The target is a DUF7662 domain-containing protein from Brevundimonas: MAKYEPLARYLRRQKAAEVELSFRDIERIVGGLLPKASSDPKWWRAEDAPSALPQQRAFAQAGYVPESQLKAERVRFVRASTRNPTAPDARAD

The starting antibody Fv, with its heavy (HC) and light (LC) chains each numbered sequentially, is: VH: EVQLVQSGAEVKKPGASVKVSCKASGYTFTEYHMHWVRQAPGQGLEWIGYIDPLEGDTTYRRKFQGRVTMTADTSTSTVYMELSSLRSEDTAVYYCARRGDEAVYGFHFAYWGQGTLVTVSS VL: DVQVTQSPSSLSASVGDRVTITCRSSQSSEYRIEDYTVSWYLHKPGKAPQLLIYELSTRASGVPDRFSGSGSGTDFTLTISSLQPEDFATYYCQQFLDDTLTFGQGTKVEIK

Folding the sequences together gives this model.
């Protein structure tokens, strides 16, 4: 969603299968503090549906599934897509 | 073209309230926070806080907590900043401001309104 | 309560001079990302502030390459390599630290 579009854009530009960001990192990317609701693990679910929360659509549309580490104040973003089937190392028998 | 157009100058007495408007155009209003920054005569710039116009969430600098209220009207793409219990030191030019489009990180201001002079005098 | 102090408060210089303006934060950036919330503005009377540098060292669109930013921790610098007549203005640094966006008090640059 639009508020979280800077974070979605940041994630789409990453090459890694996993990206770990602190809450501090996320707030600076978004340009705003995380809301109190972000202390609930459900806030961090990726979902691309009309009823989804703005950040949930942003995660899903960026192609990442967040795995929140709330006590550590960090989030591990894991790429939702599988490896490209045509990738050479996937077929190196 | 991003434009932020503010309401006109105000003259107020101590103890009154003032409500300054900032009408946004040229972008999707709900996609960006709107910040307010002021400059008193002979002084530097001072950040007041921001509003998320989609959800109405606000963050205020501590010194303004309890005296400032920011609201947004998505139907008119307008943000309002109301400052209550005015004092002479609240005399300033008030600006609305928004982040740049291409930056990785926020908390900088690429777009500014033209400013609104608020004068508090007895 | 983060405070940002600019130095000098004012200066006079000739066209072509190298000008250096510094900002010192009362609180050190604990993480490198916090340095990247540093930005610099130019402000002329009767006009809104103009963004010069954001993300510590990135020039805003249309800003000439004579402007550069650097620094880390508590100390940040704006440099104008060859002062031009249009650079006569007041300059502000700005940082987001400890959940607060704080401006320096400003540096007025006057041309001799």
């Amino acid at each position: 969603m639009a508020k979280y579009e800077p974070l979605a854009r940041y994630l789409r530009r990453q090459k890694a299968a996993e990206v770990e960001l602190s809450f501090r990192d996320i707030e600076r990317i978004v340009g705003g503090l995380l809301p109190k609701a972000s202390s609930d693990p459900k806030w961090w679910r990726a979902e691309d549906a009309p009823s989804a929360l703005p950040q949930q659509r942003a995660f899903a549309q960026a192609g990442y599934v967040p795995e929140s580490q709330l006590k550590a104040e960090r989030v591990r973003f894991v790429r939702a897509s599988t490896r490209n089937p045509t990738a050479p190392d996937a077929r190196a028998d | 073209e991003v434009q932020l157009v503010q309401s006109g100058a105000e003259v107020k007495k101590p103890g009154a309230s003032v409500k300054v408007s900032c009408k946004a155009s040229g972008y999707t209003f709900t996609e960006y926070h709107m910040h307010w920054v002021r400059q008193a005569p002979g002084q530097g710039l001072e950040w007041i806080g921001y509003i998320d116009p989609l959800e109405g969430d606000t963050t205020y600098r501590r010194k303004f907590q309890g005296r400032v209220t920011m609201t947004a009207d998505t139907s008119t793409s307008t943000v309002y900043m109301e400052l209550s219990s005015l004092r002479s030191e609240d005399t300033a030019v008030y600006y609305c401001a928004r982040r740049g489009d291409e930056a990785v990180y926020g908390f900088h201001f690429a777009y500014w309104g033209q400013g609104t002079l608020v004068t508090v005098s007895s | 309560d983060v405070q940002v102090t600019q130095s000098p408060s004012s200066l006079s210089a000739s066209v072509g001079d190298r000008v250096t303006i510094t900002c010192r934060s009362s609180q050190s950036s604990e993480y490198r990302i916090e340095d990247y919330t540093v930005s610099w503005y130019l402000h002329k009377p009767g006009k809104a502030p103009q963004l010069l540098i954001y993300e510590l060292s990135t020039r805003a669109s249309g800003v000439p390459d004579r402007f550069s930013g650097s620094g880390s921790g508590t100390d940040f610098t704006l440099t104008i390599s060859s002062l031009q007549p249009e650079d006569f203005a007041t300059y502000y640094c700005q940082q987001f630290l400890d959940d607060t966006l704080t401006f320096g008090q400003g540096t007025k640059v006057e041309i001799k």

All structures and binding effects described here are computed predictions, not measurements.

If LC Thr37 in CDR-L1 is mutated to Glu, the Fv is predicted to bind far less strongly. The threonine rests against target Arg28, so a salt bridge might seem within reach, but the variant has no reliable modelled pose. Perhaps a carboxylate is too costly to desolvate here. The starting design remains the incumbent.

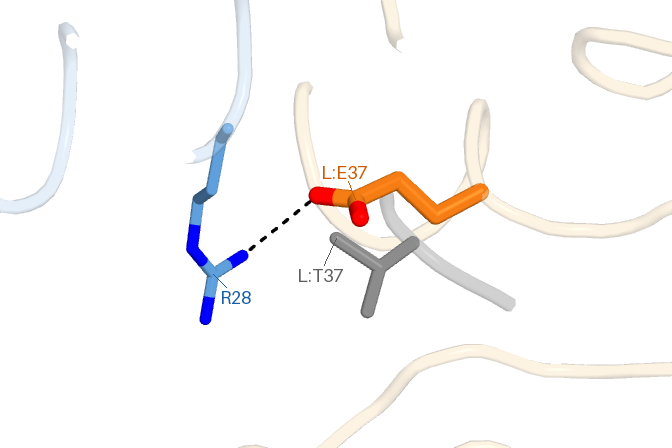
LC Thr37 to Glu beside target Arg28, with the old side chain gray, the new one orange and the target blue. Here and below, any dashes link polar atoms that lie close in one sampled model; the text goes by what most predictions agree on, which may be fewer bonds.

Mutating HC Ala103 to Tyr and HC Tyr105 to Gln, both in CDR-H3, makes predicted binding much weaker. Ala103 only grazes target Arg9, whereas Tyr105 lies against target Arg28 and Ile29. With no dependable pose, added bulk at one site and a lost ring at the other are both plausible causes.

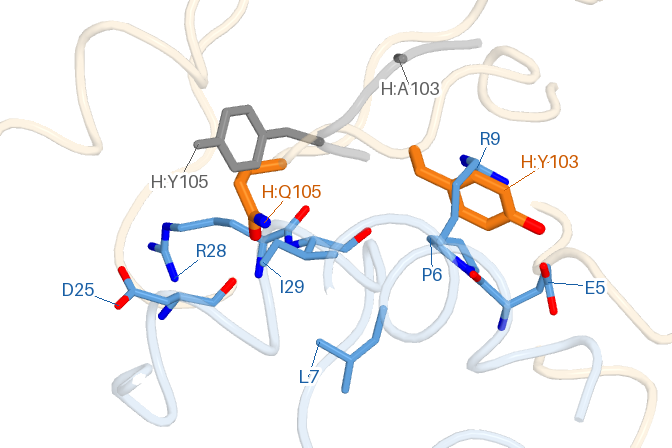
HC Ala103 to Tyr and Tyr105 to Gln, superposed on the earlier pose, with target residues including Arg9, Arg28 and Ile29.

With HC His33 to Phe, in CDR-H1, predicted binding improves. The histidine hydrogen-bonds to the backbone of target Gly31; the phenyl ring instead lies across target Lys3, Val30, Gly31 and Gly32. Glycines leave the backbone accessible, which probably suits a flat, nonpolar face. HC Glu55 also gains a salt bridge to target Lys3, and LC Phe96 reaches target Leu33. This variant becomes the incumbent.

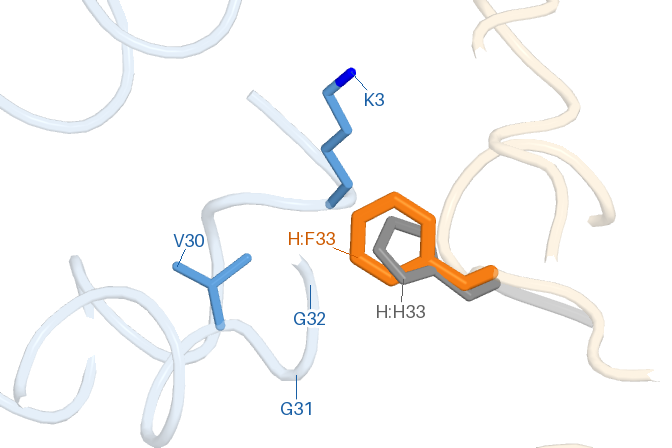
HC His33 to Phe with target Lys3, Val30, Gly31 and Gly32.

For the variant combining HC Glu31 to Asp in CDR-H1 with HC Leu54 to Glu in CDR-H2, computed affinity decreases sharply. Glu31 sits against target Ala2, and Leu54 just brushes target Pro54. The new complex cannot be placed with confidence, and the pair alone does not tell us which mutation is responsible.

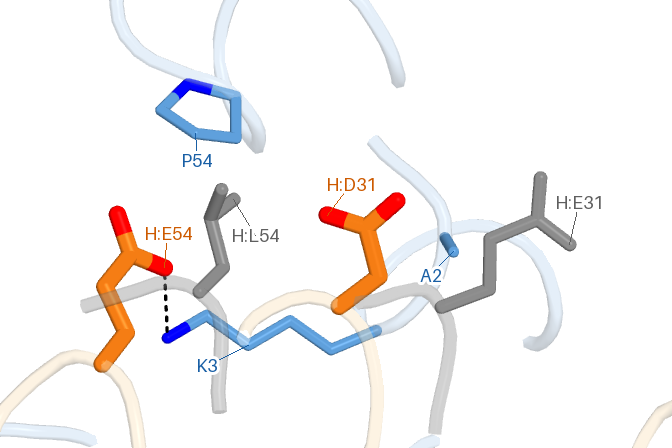
HC Glu31 to Asp and Leu54 to Glu with target Ala2, Lys3 and Pro54.

Binding after HC Glu31 to Lys is predicted to be much weaker. No trustworthy pose shows what becomes of the contact with target Ala2, but a positive charge so near target Lys3 may be repelled.

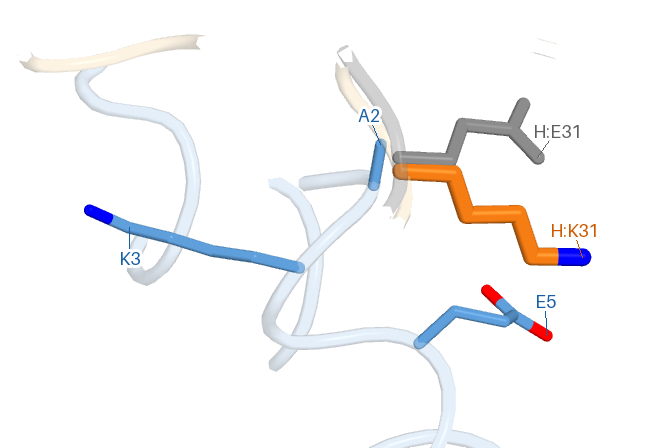
HC Glu31 to Lys, superposed on the earlier pose, with target Ala2, Lys3 and Glu5.

After HC Asp101 to Gly and HC Tyr105 to Gln, the expected affinity is far lower. Asp101, in CDR-H3, makes only marginal contact with target Arg9, and the variant's pose is uncertain. Both variants with Gln105 fare badly, which casts suspicion on removing the ring from target Ile29, though glycine could also loosen the loop.

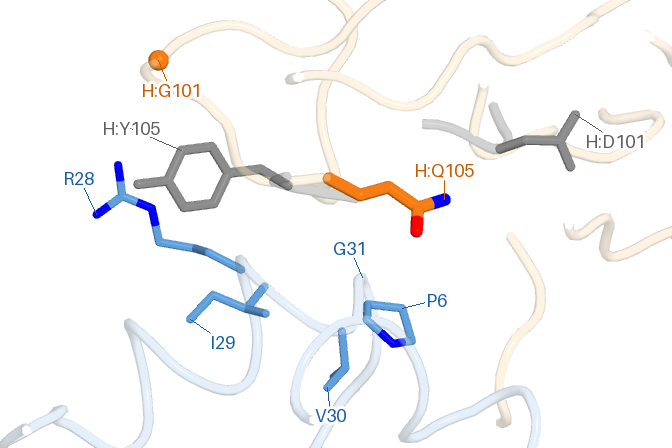
HC Asp101 to Gly and Tyr105 to Gln with target Pro6 and Arg28 through Gly31.

If HC Leu54 alone is mutated to Glu, the Fv is predicted to bind far less strongly. A glancing contact with target Pro54 gives way to no persistent contact, so in this background the charge apparently lacks a partner. That could account for the earlier loss alongside HC Asp31, although the contacts hardly explain its size.

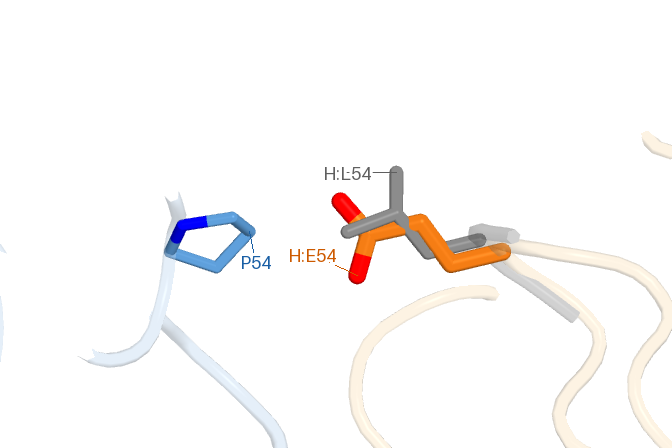
HC Leu54 to Glu with target Pro54.

HC Asp52 to Leu, in CDR-H2, makes modelled binding much weaker. Leucine still touches target Lys3 but cannot replace the aspartate's salt bridge to it. HC Glu55 loses its own bridge to that lysine, and HC Arg99 its hydrogen bond to the target Val30 backbone. Packing alone seems a poor substitute for charge pairing here.

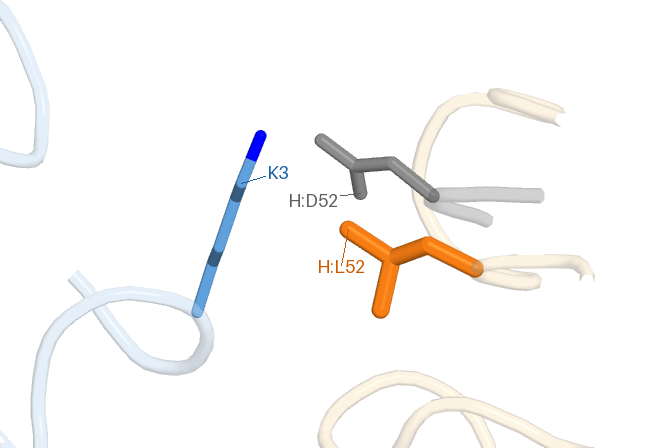
HC Asp52 to Leu with target Lys3.

With HC Glu55 to Asp, also in CDR-H2, predicted binding worsens greatly. The glutamate forms a salt bridge with target Lys3, while the variant finds no convincing pose. Aspartate keeps the charge but is a methylene shorter, suggesting that reach matters.

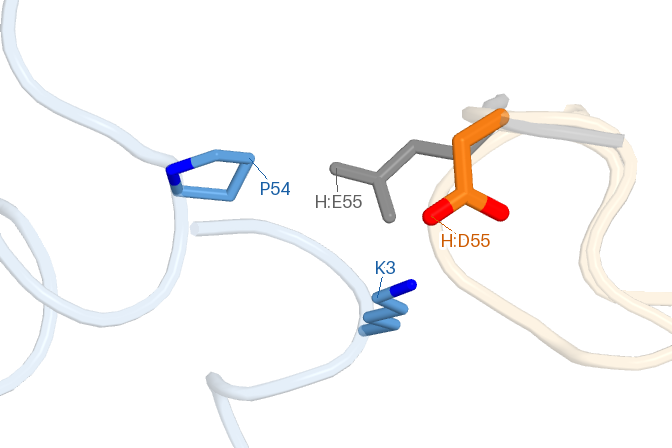
HC Glu55 to Asp, superposed on the earlier pose, with target Lys3 and Pro54.

For the variant with HC Asp52 to Asn and HC Asp57 to Ser, computed affinity decreases steeply. Both CDR-H2 acids lie by target Lys3, Asp52 in a salt bridge and Asp57 at the edge of contact. The new pose is unresolved. Neutralizing Asp52 is the likelier cause, given the leucine result, but Ser57 may contribute.

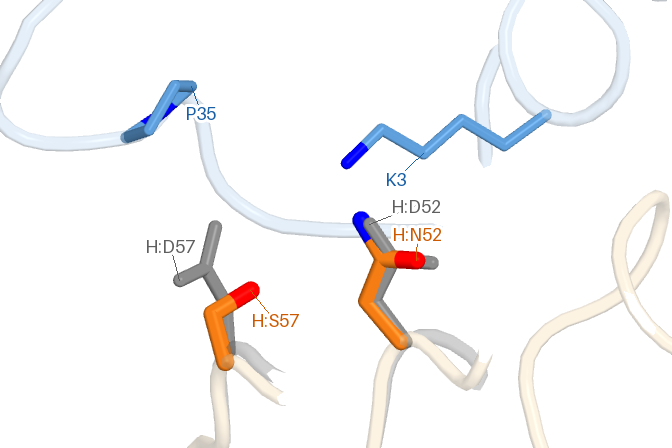
HC Asp52 to Asn and Asp57 to Ser, superposed on the earlier pose, with target Lys3 and Pro35.

Binding after HC Glu55 to His is expected to be much weaker. There is again no reliable pose, but a mostly neutral imidazole would not reproduce the salt bridge to target Lys3. Taken with the aspartate result, this suggests that both length and charge count.

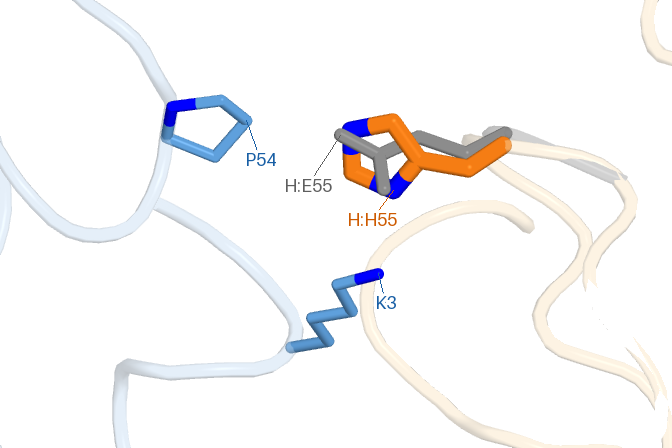
HC Glu55 to His, superposed on the earlier pose, with target Lys3 and Pro54.

After HC Glu31 to Asp and LC Thr37 to Ile, the predicted affinity is higher. Asp31 contacts target Lys3 as well as Ala2. Ile37 settles against target Arg28, which the incumbent's threonine only skims, and its hydrocarbon may suit the arginine's aliphatic stem better than the glutamate tried earlier. Neither mutation can be credited separately, and both pass into the new incumbent.

Their surroundings shift too. HC Glu55 exchanges its bridge to target Lys3 for contact with target Pro35, and HC Asp52 loses its packing against that lysine. HC Asp101 gains a backbone hydrogen bond to target Arg9, while HC Tyr105 trades target Arg28 for Tyr10.

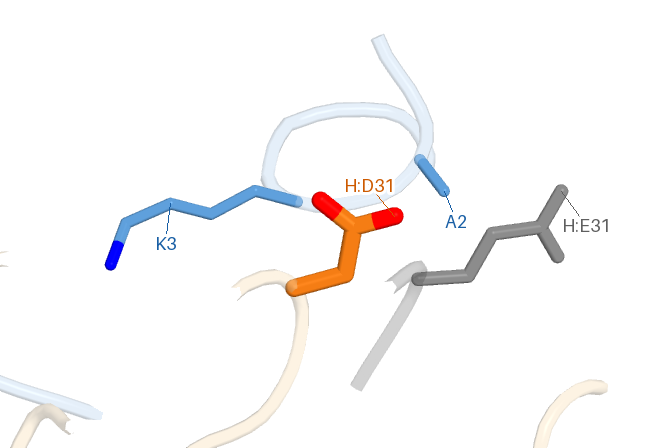
HC Glu31 to Asp with target Ala2 and Lys3.

If HC Phe33 is returned to His, the Fv is predicted to bind far less strongly. Histidine recovers its hydrogen bond to the target Gly31 backbone and still touches Gly32, but the packing against target Val30 and Gly31 goes, and HC Tyr105 leaves target Tyr10. In both backgrounds, broad nonpolar contact appears worth more than the hydrogen bond.

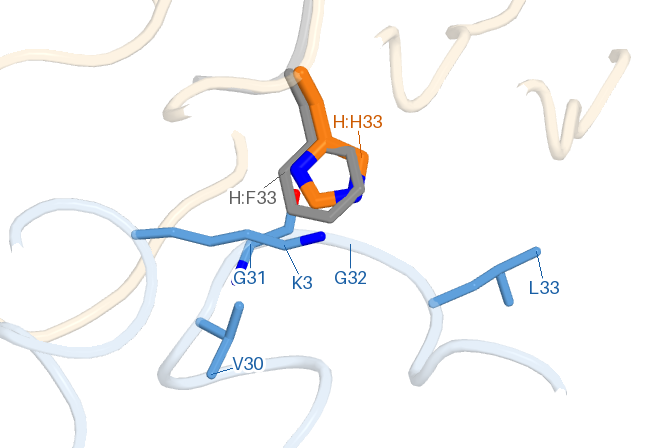
HC Phe33 to His with target Lys3 and Val30 through Leu33.

Mutating HC Tyr105 to Phe and HC Phe107 to Trp, in CDR-H3, makes computed binding much weaker. Phe105 keeps the tyrosine's contacts with target Tyr10 and Ile29. Trp107 retains target Arg28 and Gly31, adds Gly32, and hydrogen-bonds to the backbone of target Glu27 and Arg28. New contacts also link HC Asp31, Arg99 and Val104 to target Lys3, Ala2 and Arg9, respectively.

However, HC Arg99 loses its hydrogen bonds to the backbone of target Ile29 and Val30, and HC Gly106 its main-chain bond to target Arg28. The larger indole may lever the loop off the end of this target helix, at a cost the new contacts do not repay.

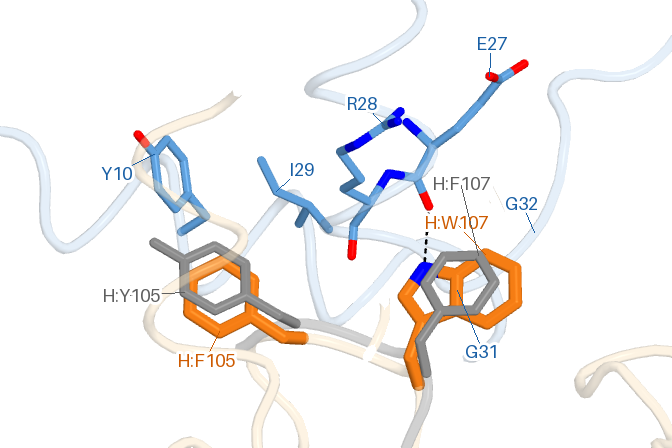
HC Tyr105 to Phe and Phe107 to Trp with target Tyr10, Glu27, Arg28, Ile29, Gly31 and Gly32.

With HC Arg99 to Ala in CDR-H3 and LC Ile33 to Leu in CDR-L1, predicted binding worsens severely. Arg99 leans on target Pro6 besides bonding to the Ile29 and Val30 backbone, and LC Ile33 fits against target Asp25 and Ile29. No credible pose emerges. Removing the guanidinium from the helix end is the obvious suspect, but leucine's different branching cannot be excluded.

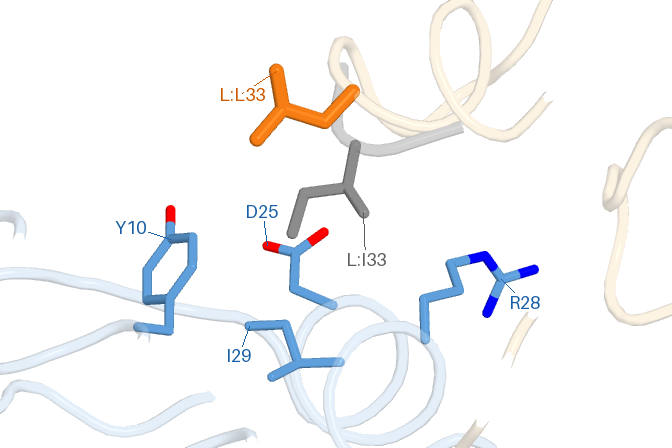
LC Ile33 to Leu, superposed on the earlier pose, with target Tyr10, Asp25, Arg28 and Ile29.

For the variant with HC Leu54 to Glu and HC Tyr105 to Phe, modelled affinity increases. In the incumbent, Leu54 now grazes target Lys3 rather than Pro54, and the glutamate forms a salt bridge with that lysine. Having a partner, now that HC Glu55 has let go of it, may explain why a previously damaging mutation is accommodated. Phe105 stays against target Tyr10 and Ile29 without the hydroxyl, and HC Val104 gains contact with target Arg9. Either mutation could supply the gain, and the pair is carried forward in the new incumbent.

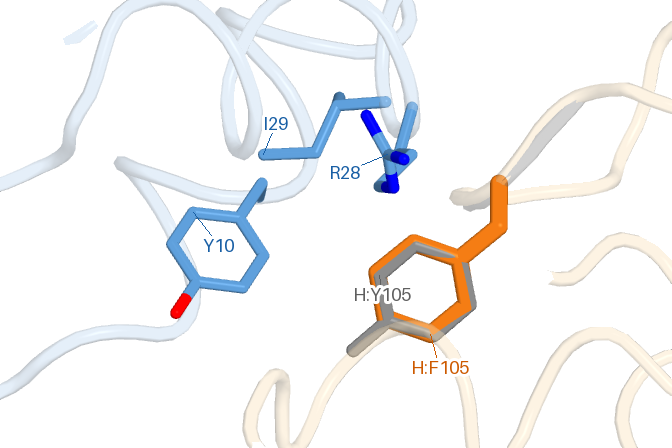
HC Tyr105 to Phe with target Tyr10, Arg28 and Ile29.

Binding after HC Glu55 to Asp and HC Ala103 to Glu is predicted to be much weaker. The shorter Asp55 scarcely reaches target Pro35, while Glu103 keeps alanine's backbone hydrogen bond to target Arg9 without adding a salt bridge. LC Tyr31 also loses a hydrogen bond to target Arg24. The result fits a need for length at HC position 55, though Glu103 may share the blame.

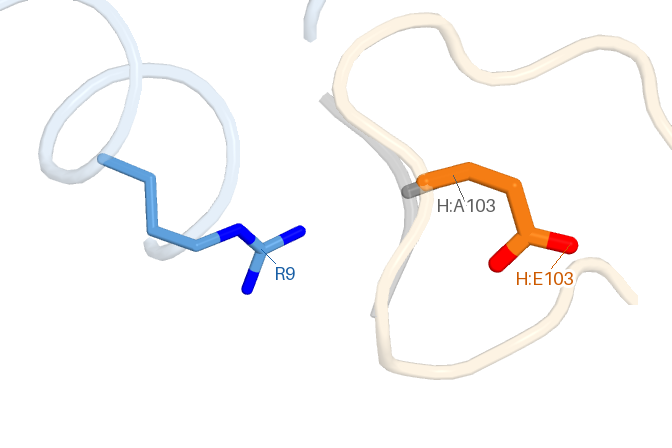
HC Ala103 to Glu with target Arg9.

After HC Val104 to Trp and LC Ile33 to Tyr, the expected affinity is far lower. The valine, in CDR-H3, nestles against target Arg9 and Tyr10, and the isoleucine against target Asp25 and Ile29. Large rings may overcrowd these helical surfaces, but without a dependable pose that remains conjecture.

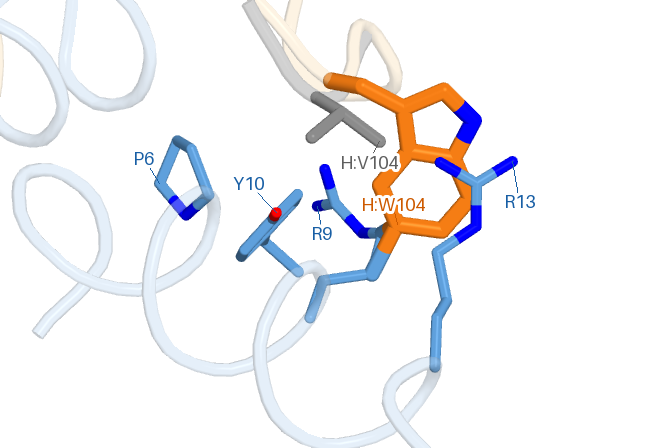
HC Val104 to Trp with target Pro6, Arg9, Tyr10 and Arg13.

The best design overall carries HC Glu31 to Asp, His33 to Phe, Leu54 to Glu and Tyr105 to Phe, together with LC Thr37 to Ile. Its interface is confidently modelled, and it is predicted to bind far better than the start.

Its sequence is: VH: EVQLVQSGAEVKKPGASVKVSCKASGYTFTDYFMHWVRQAPGQGLEWIGYIDPEEGDTTYRRKFQGRVTMTADTSTSTVYMELSSLRSEDTAVYYCARRGDEAVFGFHFAYWGQGTLVTVSS VL: DVQVTQSPSSLSASVGDRVTITCRSSQSSEYRIEDYIVSWYLHKPGKAPQLLIYELSTRASGVPDRFSGSGSGTDFTLTISSLQPEDFATYYCQQFLDDTLTFGQGTKVEIK

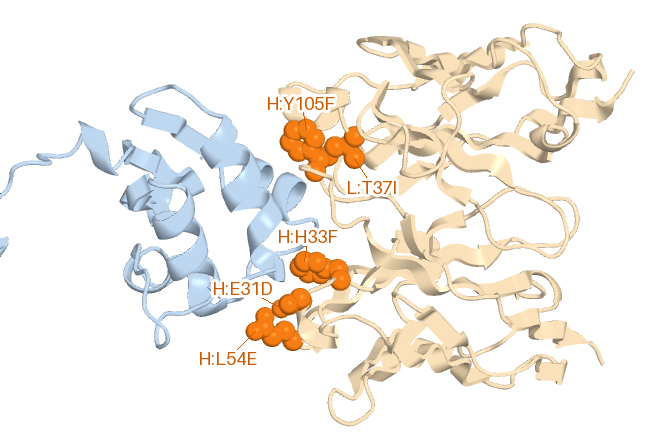
The whole final complex, with the target pale blue, the binder pale orange and side chains that differ from the start as orange spheres.

Against this target, the predictions favor well-placed acids flanking a largely nonpolar center. Target Lys3 takes salt bridges from HC Asp52 and Glu54, with HC Asp31 alongside, while HC position 55 prefers glutamate's length. On the light-chain side, LC Glu34 and Asp99 pair with target Arg28, and LC Asp99 and Tyr31 engage target Arg24.

In the center, they favor phenyl rings: HC Phe33 over target Val30 to Gly32, HC Phe105 against target Tyr10 and Ile29, and HC Phe107 against target Arg28 and Gly31. Branched aliphatic residues fill in at HC Val104, LC Ile33 and LC Ile37. The hydrogen bonds from HC Arg99 and Gly106 to the target backbone at Arg28 to Val30 look worth preserving.

The predictions disfavor neutralizing or reversing the charges near target Lys3, histidine at HC position 33, glutamate at LC position 37, and added acids that find no partner. Less certainly, since the evidence comes from paired mutations, they also argue against removing the ring at HC position 105 or introducing bulkier aromatics into CDR-H3 or at LC position 33.